# Mutating a minibinder against a transglycosylase SLT domain-containing protein

The target is a transglycosylase SLT domain-containing protein.

Target sequence: MKRTFVTVAAGLAVLIAAGQARADCFDEAAKYQKVNPLILRAIAWQESHNRPDAQHKNANGSTDYGVMQINSIHLPVLAQYGISQGTLMEPCKNVYIAAWHLRRQMNKYGNTWQAVGAYHSETPALRDKYAMQIAAILRKWNLMPAAAR

Starting binder: MLAALLGSSRGRRYYESYRRNRRRFERLRERLRGRGVSEEEIERLFDKFFSELSRFSPEDFSDEEVVEAFRITVEDFLRNPREWRERLR

Structure prediction before any mutation:
């Protein structure tokens, strides 16, 4: 009981962090997976315009979930880690899973723009289109404050 | 299957792009046939490509860009058939 303190308080910090989780989770997930946090933020913008409640049903019957638009095709692998479909709609966990997915692509392609494109599609023509879209977002942000160079 | 594209609004937009350019896609299909690719594999390649394409906003690809992206995909298949066959399973 002396060490059961603040489970609710930790919940309160995370509750305020629904907005703060969108901000803080990118840096934490990026640090954990050793990926660039600005790439994760650009993916969030590209995929959902930072909407943590986003869902999109695809023509093949799959669904893209959450701020990072995690495709349901990944659910069998994620289930091995105890991650369910409902977990994908939690904003911070969605970002952590996306960072894990990006890390898998970087392990396969190296730390390259091909890996960034492969987050969305491994088909080369479509992969390269996506990489260009992410790069364009990062360039646009660089024209504001000089943080993303 | 291309008919699955009709199940979503983005899929419909790309299905119409396919229809407007049907001759160009038929020429690419014939190229695959001419290299001995089975009809089953050709259909799987079309389905895979358009399924992935339909995850992009319709404004991301003009008709010309769709045809060119598929042409590049056909060339990649012909250069890397083993890798592609794994992906098409």
């Amino acid at each position: 009981m002396k060490r059961t303190f603040v489970t609710v308080a930790a919940g309160l910090a995370v509750l305020i962090a629904a907005g703060q989780a969108r901000a803080d989770c990118f840096d934490e997930a990026a640090k954990y997976q050793k990926v660039n946090p600005l790439i994760l933020r650009a993916i969030a913008w590209q995929e959902s315009h930072n909407r943590p409640d986003a869902q999109h049903k695809n023509a093949n019957g799959s669904t893209d979930y959450g701020v990072m638009q995690i495709n349901s095709i990944h659910l069998p692998v994620l289930a091995q880690y105890g991650i369910s479909q409902g977990t994908l709609m939690e904003p911070c966990k969605n970002v952590y899973i996306a960072a894990w997915h990006l890390r898998r692509q970087m392990n396969k392609y190296g730390n390259t723009w091909q890996a960034v494109g492969a987050y969305h599609s491994e088909t080369p023509a479509l992969r390269d289109k996506y990489a260009m879209q992410i790069a364009a977002i990062l360039r646009k942000w660089n024209l504001m404050p000089a943080a993303a160079r | 299957m291309l008919a699955a594209l009709l199940g979503s609004s983005r899929g419909r937009r790309y299905y119409e792009s396919y229809r407007r350019n049907r001759r160009r896609f038929e020429r690419l299909r014939e190229r695959l046939r001419g290299r001995g690719v089975s009809e089953e594999e050709i259909e799987r390649l079309f389905d895979k490509f358009f399924s992935e394409l339909s995850r992009f906003s319709p404004e991301d690809f003009s008709d010309e860009e769709v045809v060119e992206a598929f042409r590049i995909t056909v060339e990649d298949f012909l250069r890397n058939p083993r890798e592609w066959r794994e992906r098409l399973r």

All structures and binding changes here are computed predictions, not measurements.

## 1. W84F

The predicted binding outlook for W84F is strongly negative relative to the starting design, which serves as the first parent. Trp84, in binder helix 5, rests against target Thr123. With phenylalanine there, the binder shifts its pose and the ring meets target Met144 instead. The larger indole probably helps seat this helix in a way that a single ring cannot. Trp84 stays.

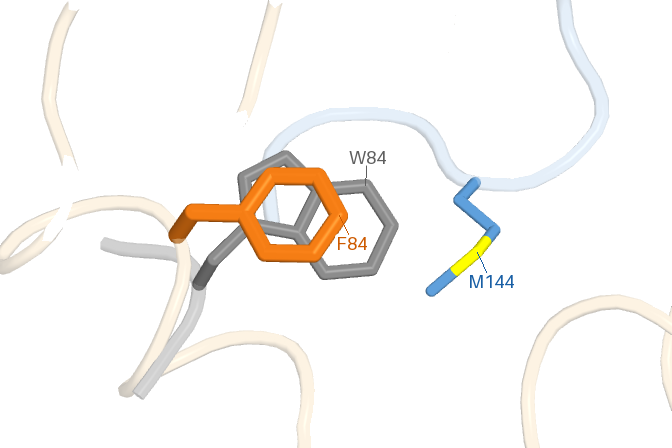
W84F near target Met144, with the old binder laid onto the new pose, the old side chain in gray, the new one in orange and the target in blue. Each close-up shows one of several predicted models, with close polar atoms joined by dashes; the text follows the consensus of the predictions, so the two can differ.

## 2. L5E and F56V

If L5E and F56V are applied to the parent, binding is expected to drop sharply. Binder Leu5, in helix 1, only grazes target Ala59, while the loop residue Phe56 nestles among target His120, Leu126 and Tyr130. The variant cannot be placed reliably on the target. Valine is plausibly too short to fill that aromatic and aliphatic patch, although the new charge at position 5 may also contribute. Neither mutation is kept.

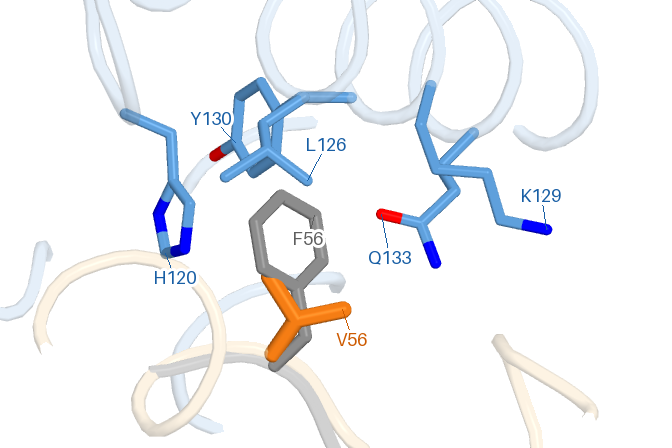
F56V laid onto the parent's pose, with target His120, Leu126, Lys129, Tyr130 and Gln133.

## 3. F61Q and R87A

The variant carrying F61Q and R87A is predicted to be a much weaker binder than the parent. Binder Phe61, in a loop, lies against target Leu126 and Lys129. Binder Arg87, in helix 5, contacts target Glu122 and hydrogen-bonds to Thr123. Making the first polar and truncating the second leaves no dependable pose. Lost hydrophobic cover over Leu126 is one possible cause, but the two effects cannot be separated here. The parent is unchanged.

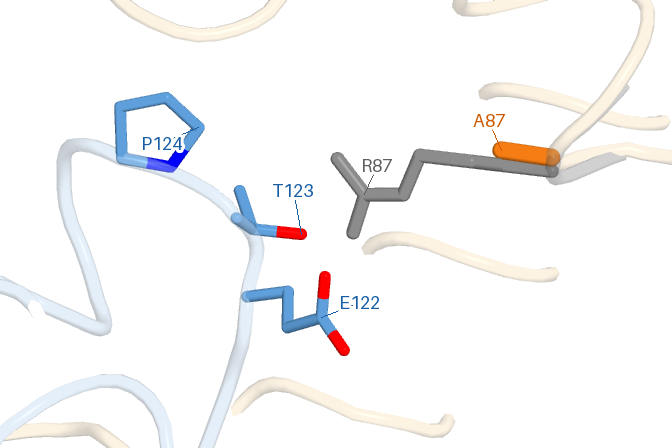
R87A laid onto the parent's pose, with target Glu122, Thr123 and Pro124.

## 4. E52Y and L53F

For E52Y with L53F, the computed outlook is strongly negative. Both positions are in binder helix 3, where Glu52 hydrogen-bonds to target Ser121 and Thr123, and Leu53 touches target Leu126. No clear binding arrangement emerges for the variant. It gives up a carboxylate suited to accepting bonds from hydroxyl groups, and two neighbouring rings may also crowd the interface. Both mutations are dropped.

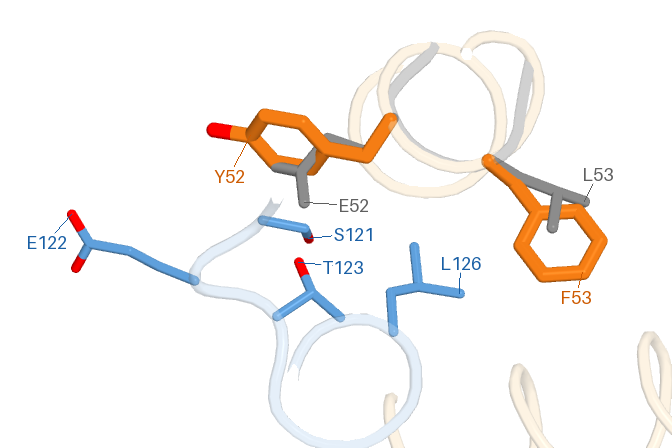
E52Y and L53F laid onto the parent's pose, with target Ser121, Glu122, Thr123 and Leu126.

## 5. D60P

If D60P is applied, predicted binding falls steeply. The binder's loop residue Asp60 makes a backbone hydrogen bond with target Lys129 and also bonds to Gln133, whereas proline holds no lasting contact. Binder Arg55 loses a backbone hydrogen bond with target His120 as well. New packing of binder Arg55 against target Asn71, and of binder Phe56 against target Gln133, does not compensate. Proline lacks both a carboxylate and an amide hydrogen, and its rigid ring may reshape the loop. Asp60 stays.

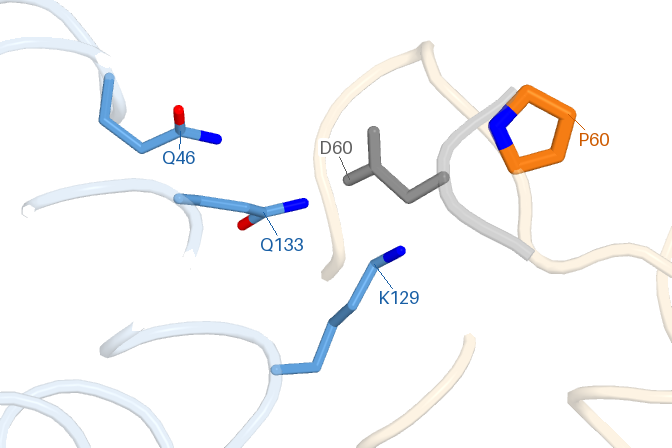
D60P with target Gln46, Lys129 and Gln133.

## 6. F61S and W84F

Built from the parent with F61S and W84F, this variant is modelled as by far the weaker binder. Binder Ser61 only brushes target Lys129, where phenylalanine covers both Lys129 and Leu126. Binder Phe84 trades tryptophan's packing against target Thr123 for a faint touch on Pro124. Both mutations shrink the nonpolar surface on offer, but W84F is already costly alone, so the share due to F61S is unknown. Neither is kept.

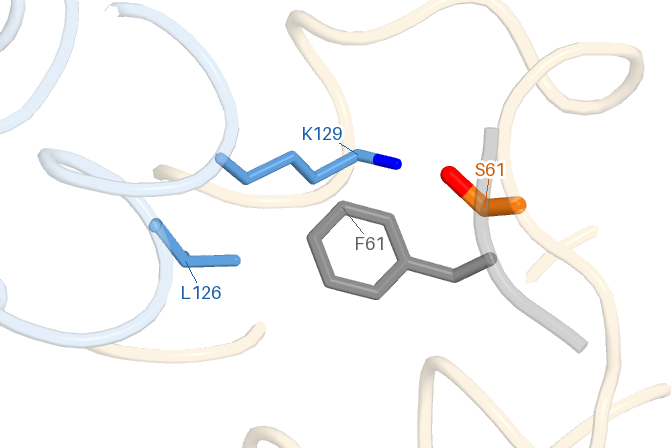
F61S with target Leu126 and Lys129.

## 7. L6A and E30R

The predicted outlook for L6A with E30R is neutral. Binder positions 6, in helix 1, and 30, in helix 2, make no persistent target contact before or after mutation. That probably explains why a smaller side chain and a charge reversal together change so little. The starting design remains the parent.

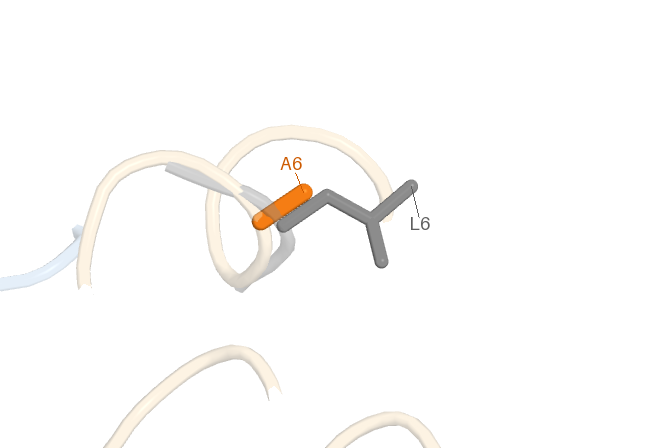
L6A, with no target residue near enough to draw.

## 8. F77Y

If F77Y is applied to the parent, binding is expected to go up. Position 77, in binder helix 4, does not steadily touch the target with either ring. The gains appear elsewhere: binder Met1 now meets target Asn60, and binder Asp76 meets target Pro124. The added hydroxyl may adjust how the helices settle, but no direct contact explains the improvement. This variant becomes the parent.

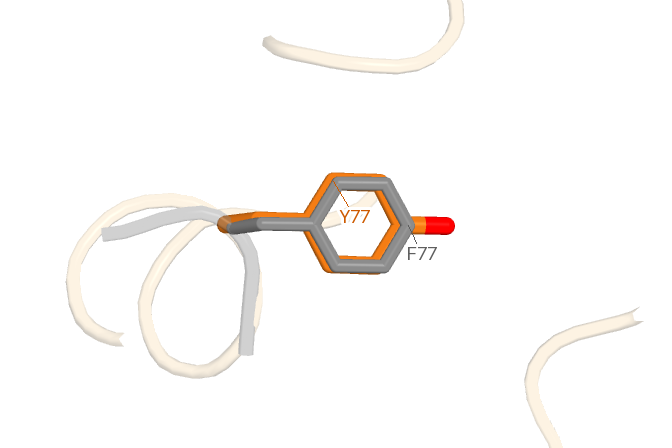
F77Y, with no target residue near enough to draw.

## 9. S51D and S62D

The variant adding S51D and S62D is predicted to bind more strongly than its F77Y parent. In binder helix 3, Ser51 hydrogen-bonds to target Asn60, which Asp51 only skims. Loop position 62 has no stable target contact in either form. Packing is also lost between binder Met1 and target Asn60, and between binder Phe56 and target Lys129.

The contacts therefore do not account for the gain. Extra negative charge might complement basic target residues at a distance, though neither mutation is tested alone. Both are carried forward.

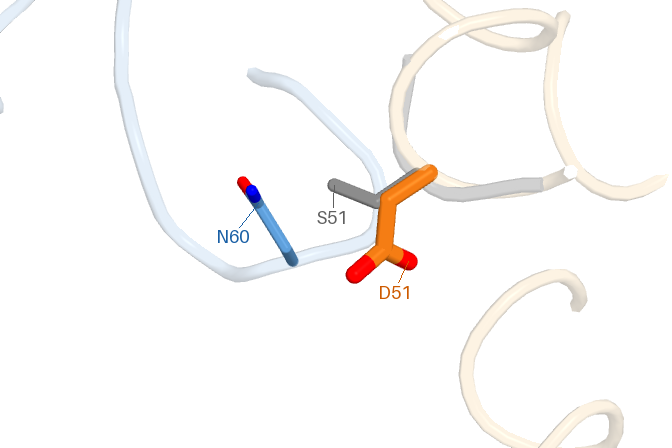
S51D with target Asn60.

## 10. L5A and R55H

For L5A with R55H, the modelled outlook is strongly negative. Binder position 5 keeps its marginal contact with target Ala59. In helix 3, binder Arg55 lies along target Asn58 and His120, forms a salt bridge with Asp64 and hydrogen-bonds to the His120 backbone. Histidine retains only Asn58, through packing and a hydrogen bond. Binder Glu65 also loses its salt bridge to target Lys129, although binder Phe56 regains contact with that lysine.

Shorter and mostly uncharged, histidine is a poor substitute for a guanidinium reaching toward an aspartate. R55H is thus the likelier cause, and the pair is discarded.

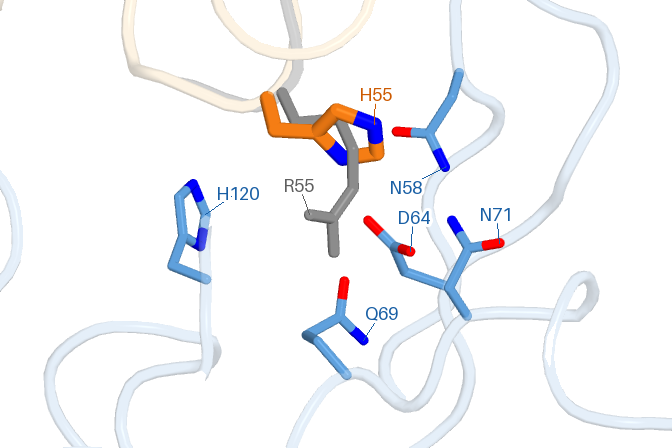
R55H with target Asn58, Asp64, Gln69, Asn71 and His120.

## 11. F61M and R87K

If F61M and R87K are applied, computed binding goes down sharply. Binder Met61 still contacts target Leu126 and Lys129. Binder Lys87 lacks arginine's hydrogen bond to target Thr123 and scarcely reaches Glu122 and Pro124. Elsewhere, binder Glu52 swaps its bond to target Ser121 for one to the Glu122 backbone, binder Lys48 gains a salt bridge to Glu122, and binder Asp76 leaves target Pro124.

Flexible methionine may support the loop less well than a flat ring, even with the same neighbours, but a contribution from R87K cannot be excluded. The parent stands.

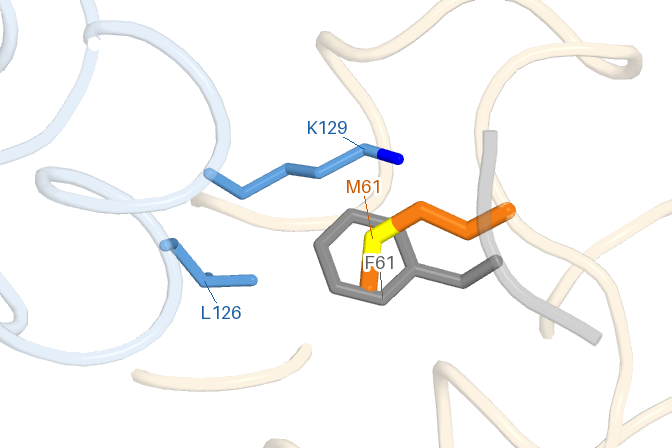
F61M with target Leu126 and Lys129.

## 12. A3R and I72K

With A3R and I72K, the variant is predicted to be a stronger binder than the parent. Position 3, in binder helix 1, has no regular target contact either way. In helix 4, binder Ile72 sits against target Ala125, which Lys72 only grazes. Binder Lys48 gains packing and a salt bridge with target Glu122, and binder Glu52 adds a bond to that residue's backbone while keeping its bond to Ser121. Binder Asp76 loses contact with target Pro124, and binder Arg87 loses its bond to target Thr123.

Closer engagement of Glu122 may help, but variant 11 gains the same contacts and fares badly, so they are not sufficient. Both mutations enter the parent, with their separate effects unresolved.

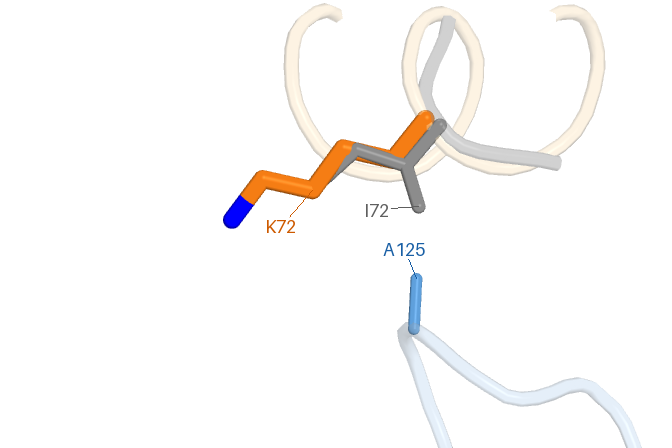
I72K with target Ala125.

## 13. R10I and A69L

The predicted outlook for R10I with A69L is negative. In binder helix 2, Ile10 gives up arginine's slight touch on target His56. In helix 4, binder Ala69 hardly reaches target Ala125 and Leu126, whereas leucine presses against both and against Lys129. Binder Asp51 and Phe56 also gain packing, with target Asn60 and Gln133 respectively.

However, binder Glu52 loses its bond to target Ser121, Asp60 its backbone bond with target Lys129, and Phe61 its contact with target Leu126. The bulkier leucine may be displacing more valuable interactions than it adds. Neither mutation is kept.

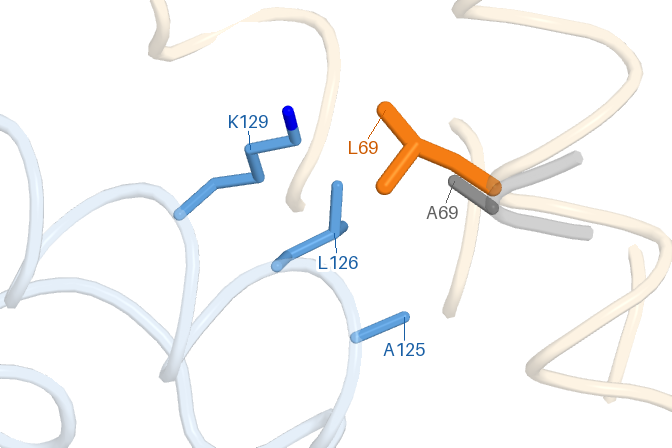
A69L with target Ala125, Leu126 and Lys129.

## 14. L53V and R87D

If L53V and R87D are applied, binding is expected to stay about flat. Binder Val53 preserves leucine's contact with target Leu126. Binder Asp87 lets go of target Glu122 and Pro124, and Glu122 also loses its contacts with binder Lys48 and its backbone bond to binder Glu52.

Unless the mutations offset each other, Arg87 and these Glu122 contacts seem dispensable in this parent. That points toward Phe61 as the more important loss in variants 3 and 11, although their parents differ. The pair is not carried forward.

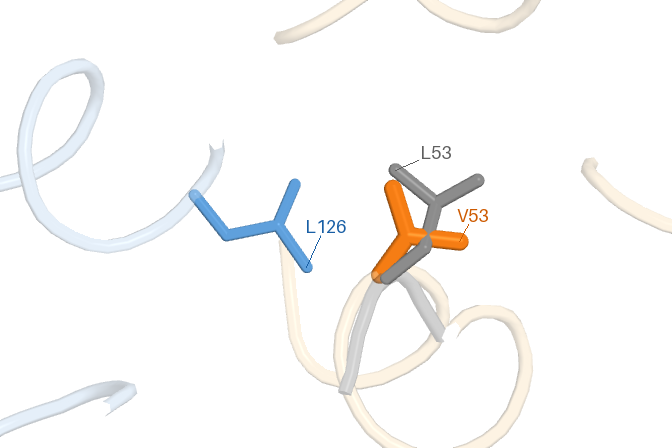
L53V with target Leu126.

## 15. R10H and E52K

The variant with R10H and E52K is predicted to be far weaker than the parent, and its position on the target is uncertain. Binder Arg10 has little contact to lose. Binder Glu52, by contrast, bonds to target Ser121 and Thr123 and to the backbone of Glu122 and Thr123.

Glu52 sits near the like charge of Glu122, so a reversal could look attractive. Lysine, however, cannot accept hydrogen bonds as a carboxylate does, which probably outweighs any relief of repulsion. The role of R10H is not isolated, and both are dropped.

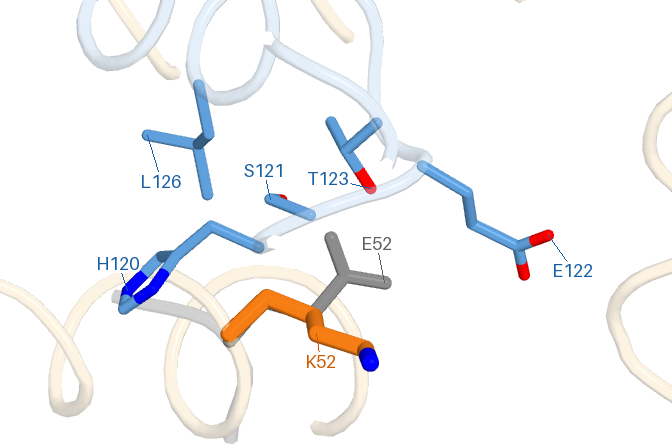
E52K laid onto the parent's pose, with target His120, Ser121, Glu122, Thr123 and Leu126.

## 16. E52D

For E52D, the computed outlook is strongly negative. Binder Asp52 still hydrogen-bonds to target Ser121 and Thr123 and rests against Ser121, but the bonds to the target backbone disappear. Binder Phe49 loses target Leu126, Glu65 its salt bridge to target Lys129, and Arg87 its contact with target Pro124. New contacts from binder Asp51 to target Asn60, and from binder Asp76 to Pro124, do not make up the difference.

With the charge unchanged, this single mutation suggests that reach matters: a side chain one methylene shorter may keep some bonds only by pulling the wider interface out of alignment. Glu52 stays.

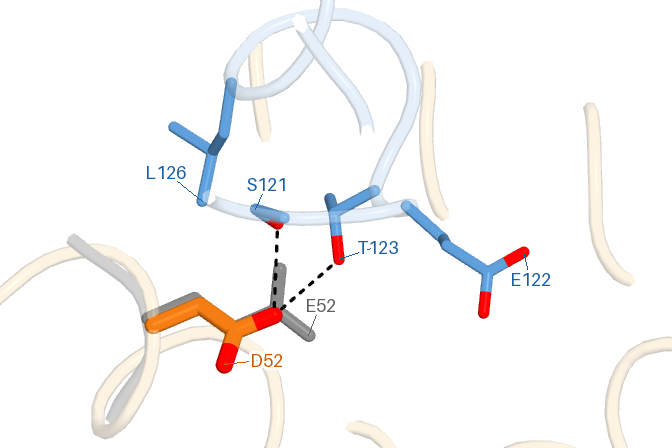
E52D with target Ser121, Glu122, Thr123 and Leu126.

## 17. E52R and D60Q

If E52R and D60Q are applied, predicted binding drops heavily and no trustworthy pose remains. Arginine replaces the binder carboxylate that grips the target loop from Ser121 to Thr123. Glutamine lengthens and neutralizes binder Asp60, the partner of target Lys129 and Gln133. Each position is sensitive to a single mutation in earlier variants, so either change could be responsible. Neither is kept.

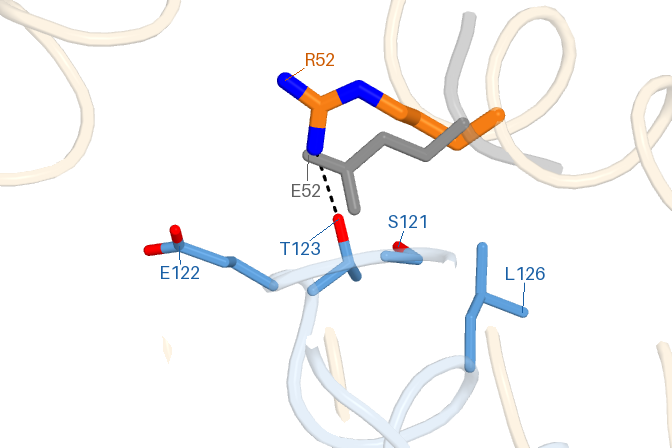
E52R with target Ser121, Glu122, Thr123 and Leu126.

## Final design

The best design is variant 12, which carries A3R, S51D, S62D, I72K and F77Y. It is predicted to bind far better than the starting design, and its interface is modelled with confidence.

Final sequence: MLRALLGSSRGRRYYESYRRNRRRFERLRERLRGRGVSEEEIERLFDKFFDELSRFSPEDFDDEEVVEAFRKTVEDYLRNPREWRERLR

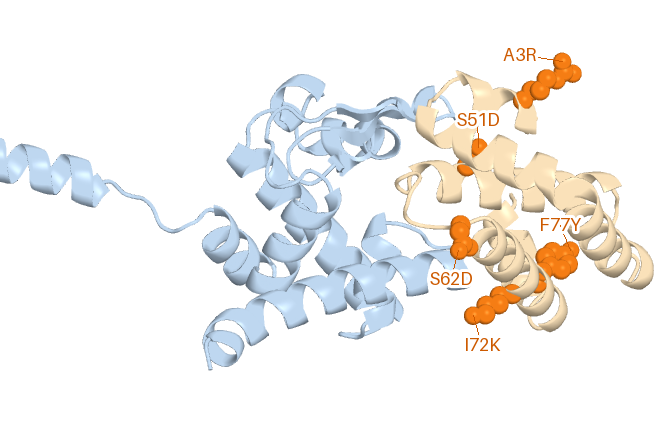
The final complex, with the target in pale blue, the binder in pale orange and side chains that differ from the start as orange spheres.

## What the target wants from a binder

The predictions favor two long, charged side chains on binder helix 3. Glutamate at 52 reaches the hydroxyls and backbone of the target's Ser121 to Thr123 loop, and every variant replacing it fares much worse, even with aspartate. Arginine at 55 appears suited to spanning target Asn58, Asp64 and His120, though its only replacement comes in a pair.

They also favor nonpolar cover around target Leu126, supplied by binder Phe49, Leu53, Phe56 and Phe61. Paired mutations suggest keeping the rings at 56 and 61, while valine seems tolerable at 53. At the edges, the preferred binder residues are tryptophan at 84 against target Thr123 and Pro124, and aspartate at 60 beside target Lys129 and Gln133. Binder Glu65 and Lys48 add salt bridges to target Lys129 and Glu122 respectively, but neither is mutated here.

The predicted gains all come from polar or charged substitutions at the rim of the interface or outside it. The predictions therefore favor varying the periphery while avoiding shortened or charge-reversed anchors, smaller side chains in place of the contacting rings, proline at 60 and, more tentatively, extra bulk at 69.